User: The target is a DUF1801 domain-containing protein from Nitrospira sp.

Target sequence: MSVADYASRIRSAILETPHVVSHSLGYEDRPPVAGIIKGAATFADGAILHFKDYLQLNPNAIRLKYAYHYVTATGSLIFRYDNARDPAARDLPTYPHHRHSHTGLEASSGPPLSEVLREAAALVKRP

Starting nanobody, numbered sequentially: EVQLVESGGGLVQPGGSLRLSCAASGFTLNRDYTIGWVRRAPGKGEELVARINLRDGSTSYADSVKGRFTISADISKNTAYLQMNSLRVEDTAVYYCAKDFFFGRERVGDFDYWGQGTLVTVSS

Advisor: All structures and binding changes here are computed predictions, not laboratory measurements.

User: Is G104E with R105K and F111R, in the binder's CDR3 loop, bad news for binding?

Advisor: Yes, predicted binding falls sharply. Originally G104 and R105 graze target K52, and F111 grazes target A84. The candidate has no reliable pose, so contacts cannot explain the loss.

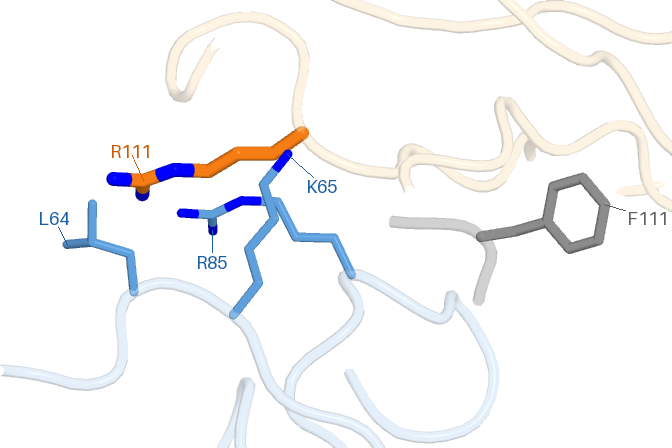
F111R overlaid on the parent pose near target L64, K65 and R85, with the old side chain gray, the new orange and target residues blue. The close-ups each come from a single predicted structure, whose polar contacts are dashed; the text follows the consensus of the predictions, so the two can differ.

User: How does R107M stack up against the parent sequence?

Advisor: Roughly level in the predictions. Binder R107 lies against target H50 and H69 and hydrogen-bonds to H50. Methionine keeps only the packing, suggesting that this bond is dispensable. The parent sequence stays.

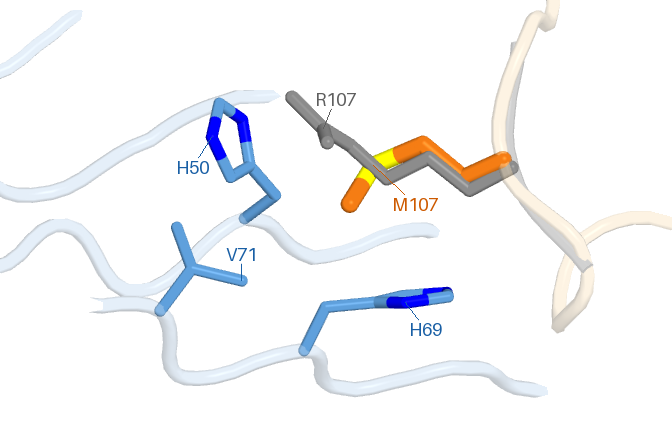
R107M beside target H50, H69 and V71.

User: True or false: F101Y, R107P and F111W together change binding very little.

Advisor: False; modelled binding deteriorates greatly, with no dependable pose. Proline might distort the loop at the target histidines, or larger rings might crowd target K65 and A84, but these effects cannot be separated.

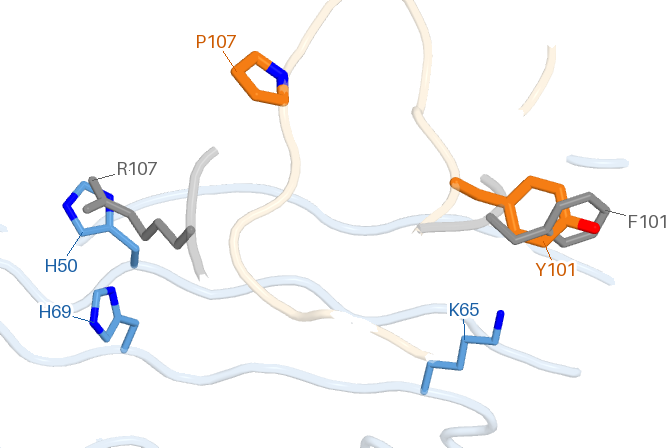
R107P and F101Y overlaid on the parent pose near target H50, K65 and H69.

User: What would you expect from E106Y?

Advisor: Expect weaker binding, likely. Binder E106 brushes target K38 and K52, so its negative charge may suit these lysines. The tyrosine candidate cannot be placed with confidence.

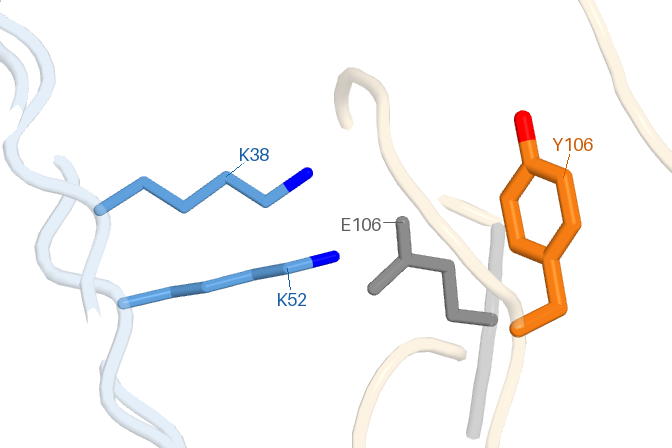
E106Y beside target K38 and K52.

User: Is combining R105Y, D110N and Y113H bad news?

Advisor: Yes, the prediction is far worse. Binder D110 forms a salt bridge with target K52, and Y113 rests against target R85. Neutralizing D110 plausibly hurts, though the pose is uncertain and three residues change together.

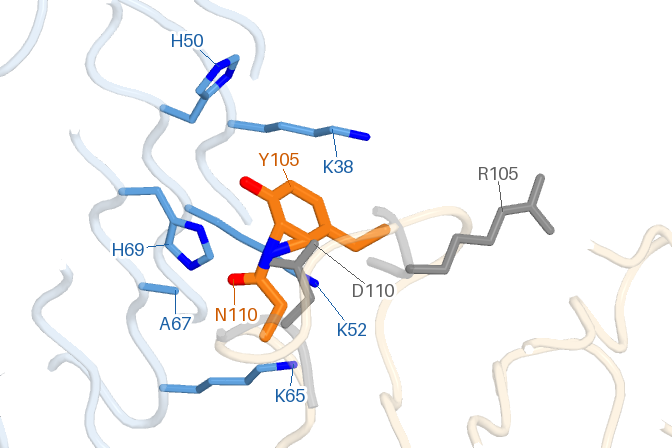
D110N and R105Y with target K38, H50, K52, K65, A67 and H69.

User: How does F101M with F102G and R107F compare with the parent sequence?

Advisor: Ahead in predicted binding, so it becomes the parent sequence. M101 packs against target Y54, whereas F101 only skims target K65. G102 gives up faint contacts with target R30 and I36, and F107 keeps the histidine packing. The new hydrophobic contact may help, but no mutation is isolated.

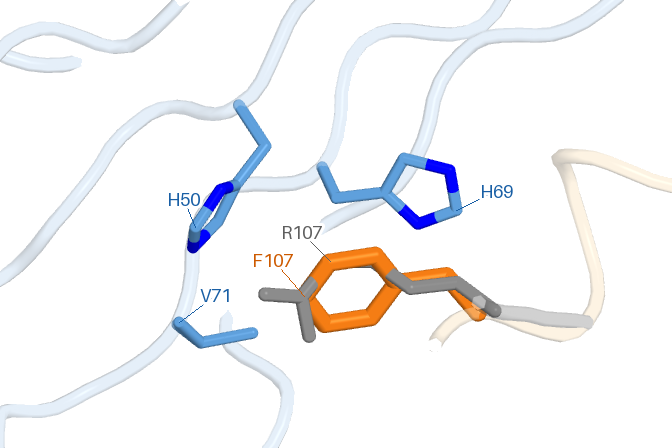
R107F beside target H50, H69 and V71.

User: True or false: V108P makes little difference.

Advisor: True, as modelled. Valine's packing against target R80 dwindles to a light touch with proline, and binder M101 loses its packing on target Y54. Neither contact seems essential here, and V108 stays.

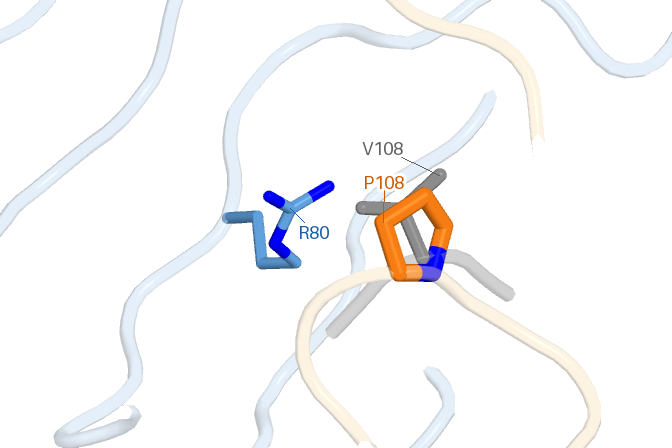
V108P beside target R80.

User: What should I expect from R105G?

Advisor: Expect much stronger binding, probably, and G105 joins the parent sequence. Neither residue holds a steady target contact, so contacts do not explain this. Glycine may ease a loop turn, or remove a positive charge unwelcome near the target's lysines.

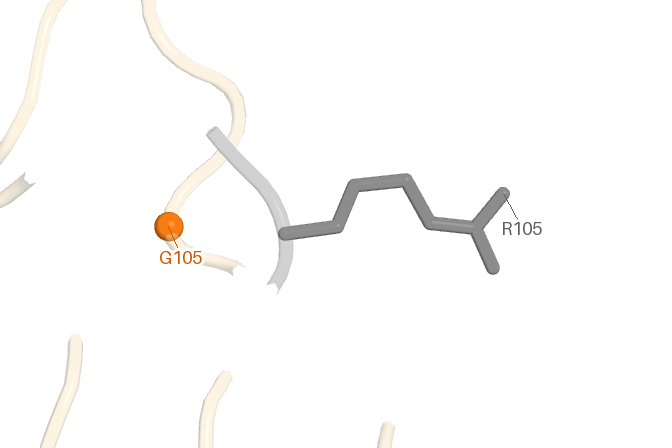
R105G, with the earlier binder overlaid on the new pose and no target residue near enough to draw.

User: Is D110N alone bad news?

Advisor: Yes, computed binding drops steeply. Aspartate packs against target K52 and pairs with its charge, while asparagine merely grazes target K52 and A67. Since the two side chains are similar in size, the charge appears to be what matters.

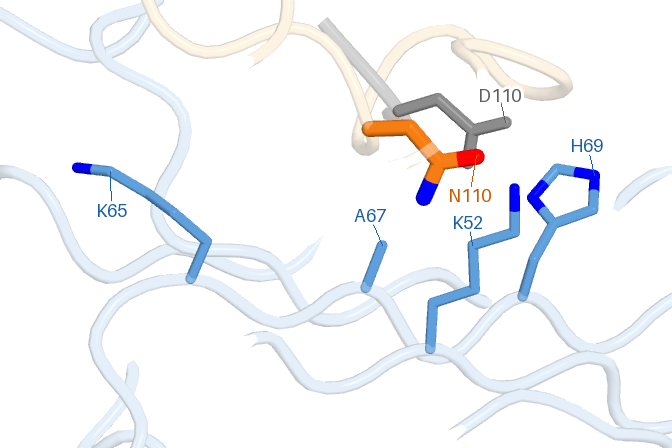
D110N among target K52, K65, A67 and H69.

User: Where does G109S with F111L and D112E stand against the parent sequence?

Advisor: Far behind in the prediction, without a trustworthy pose. Binder G109 sits close to target K65, A67, H69, R80 and D82, perhaps leaving no room for a side chain. Changing F111, or disturbing D112's contacts with target K65 and R85, could also contribute.

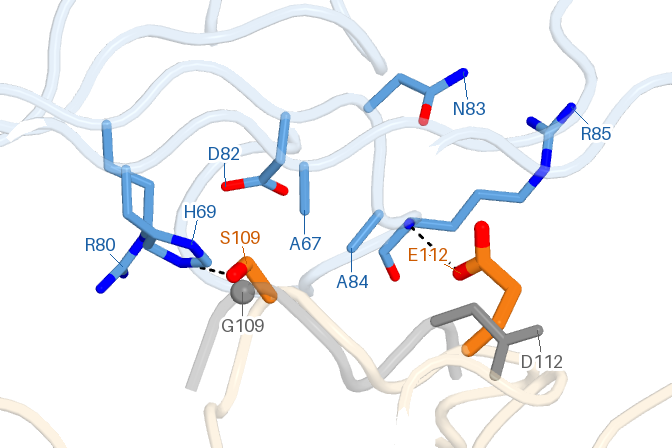
G109S and D112E with target A67, H69, R80, D82, N83, A84 and R85.

User: True or false: G102F, F103G and F111Y leave binding much the same.

Advisor: False; predicted binding weakens. G103 loses the ring that nestles among target I36, K52, Y54 and K65. F102 reaches target Y54 and binder Y113 gains a hydrogen bond to target R85, apparently without compensating. Position 111 remains peripheral.

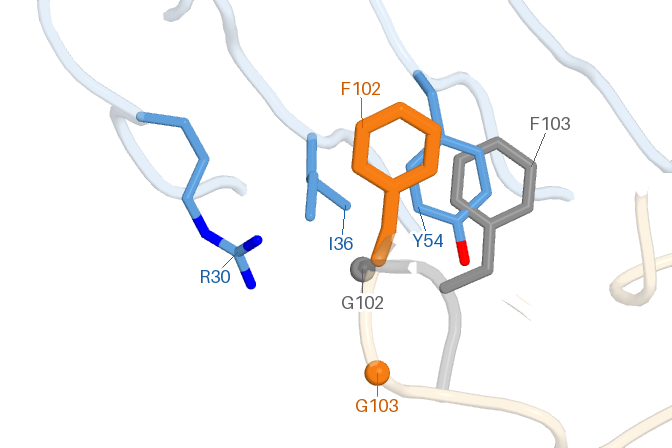
F103G and G102F near target R30, I36 and Y54, with the earlier binder overlaid on the new pose.

User: What would you expect from M101K, F103Q and D112L?

Advisor: Expect much weaker binding, with no convincing pose. The mutations replace hydrophobic residues at target Y54 and an acid at target K65. The more positive loop may suit this basic surface poorly, but the cause is unresolved.

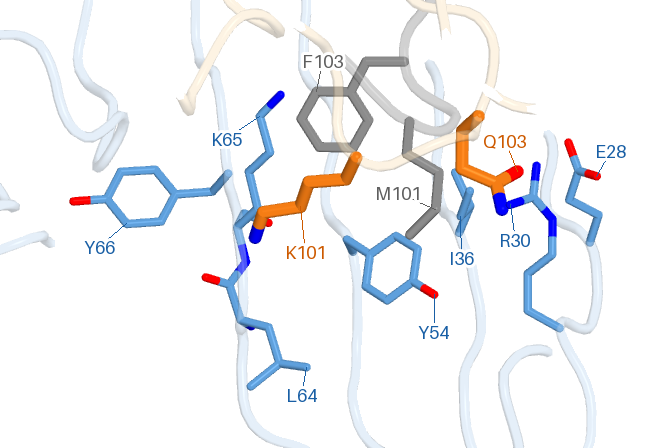
F103Q and M101K overlaid on the parent pose near target residues including I36, Y54 and K65.

User: Is F107Y with F111Y and D112Q bad news?

Advisor: No, it is predicted to be good news, and this becomes the parent sequence. Q112 keeps aspartate's packing on target K65 and backbone bond with target R85, while its longer amide side chain adds hydrogen bonds to K65 and the target's N83 backbone. Contacts at 107 and 111 are unchanged, making Q112 a plausible but unproven cause.

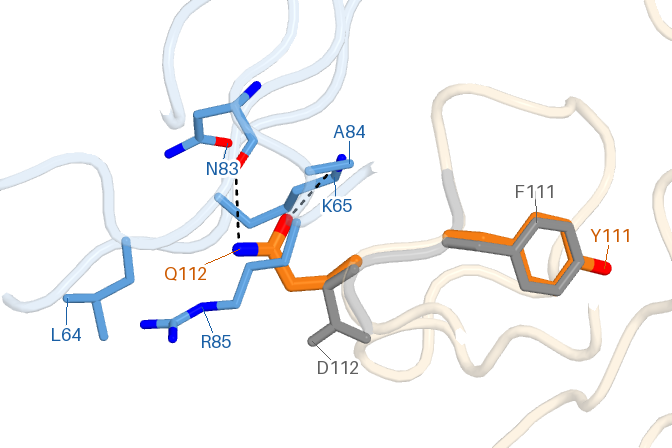
D112Q and F111Y beside target L64, K65, N83, A84 and R85.

User: How does F103E measure up to the parent sequence?

Advisor: About level in modelled binding, so F103 stays. Glutamate loses packing on target K52, D53 and Y54, but gains a salt bridge with target K65 and a backbone hydrogen bond to target K38. These polar contacts may offset the missing ring.

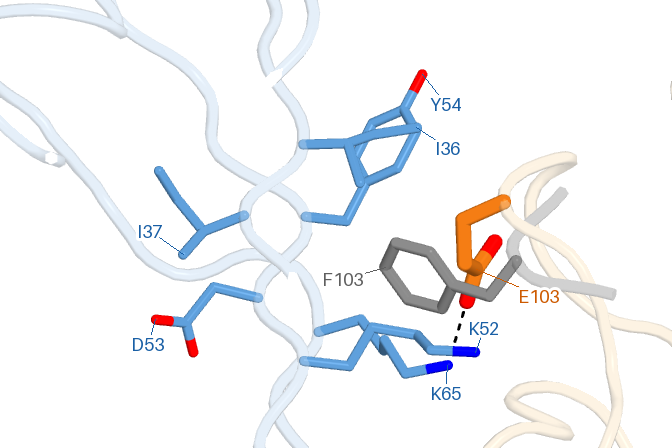
F103E among target I36, I37, K52, D53, Y54 and K65.

User: True or false: F103Y, Y107R and Y111F hardly alter binding.

Advisor: False; predicted binding improves, and all three carry forward. Y103 keeps most of the ring's packing and adds a backbone hydrogen bond to target K38. R107 regains its bond to target H50, while F111 remains peripheral. The backbones of binder G102, G104 and G109 also gain bonds to target R30, K52 and H69, respectively. The whole loop may sit better, though no single mutation can be credited.

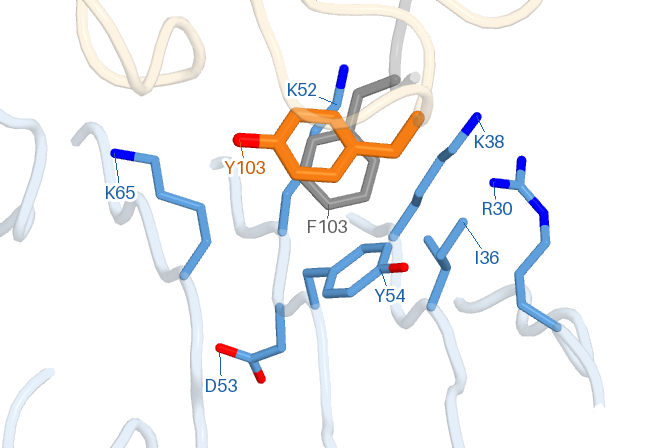
F103Y among target R30, I36, K38, K52, D53, Y54 and K65.

User: What would you expect with Y103V, R107D and V108S?

Advisor: Expect far weaker binding. V103 no longer packs against target K52 and K65, D107 trades the histidine packing for a hydrogen bond to target H69, and S108 scarcely reaches target R80. Binder E106 also loses a salt bridge with K52. The smaller side chains probably cover too little surface.

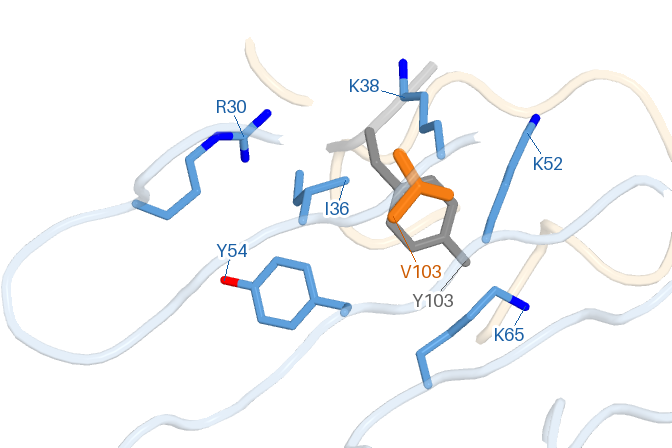
Y103V among target R30, I36, K38, K52, Y54 and K65.

User: Which candidate ranks highest overall?

Advisor: The one carrying F101M, F102G, F103Y, R105G and D112Q relative to the start. Its predicted binding is far better, and its interface is confidently modelled.

Final sequence: EVQLVESGGGLVQPGGSLRLSCAASGFTLNRDYTIGWVRRAPGKGEELVARINLRDGSTSYADSVKGRFTISADISKNTAYLQMNSLRVEDTAVYYCAKDMGYGGERVGDFQYWGQGTLVTVSS

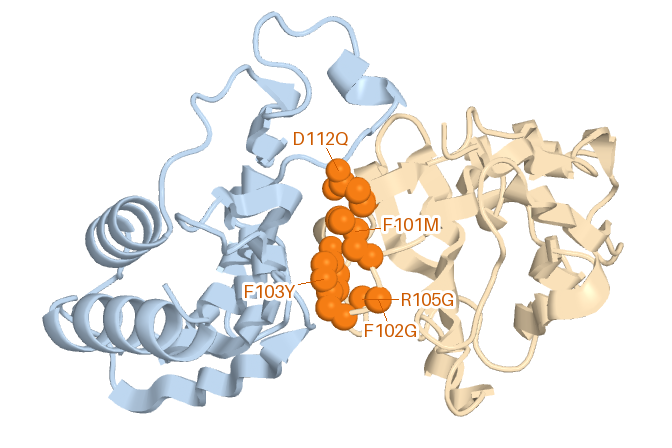
The whole final complex, with the target pale blue, the binder pale orange and side chains that differ from the start as orange spheres.

User: What does this target want from a binder?

Advisor: The predictions favor a CDR3 that spreads over the target's lysine-rich strands, with acidic D110 and E106 meeting target K52. They favor tyrosine at 103 among target I36, K52, Y54 and K65, although glutamate is tolerated. Position 107 suits a long or aromatic side chain against target H50 and H69. The best candidate also has glycine at 105, methionine at 101 against target Y54, and glutamine at 112 bonding to target K65 and N83.

In the framework, which no candidate varies, R40 and E46 form salt bridges with target D86 and R80, while Y96 and W114 cover target P87.

The predictions argue against removing the acid at 110 or placing tyrosine at 106. Less certainly, since these mutations come in groups, they disfavor small side chains at 103, proline or aspartate at 107, and replacing G109.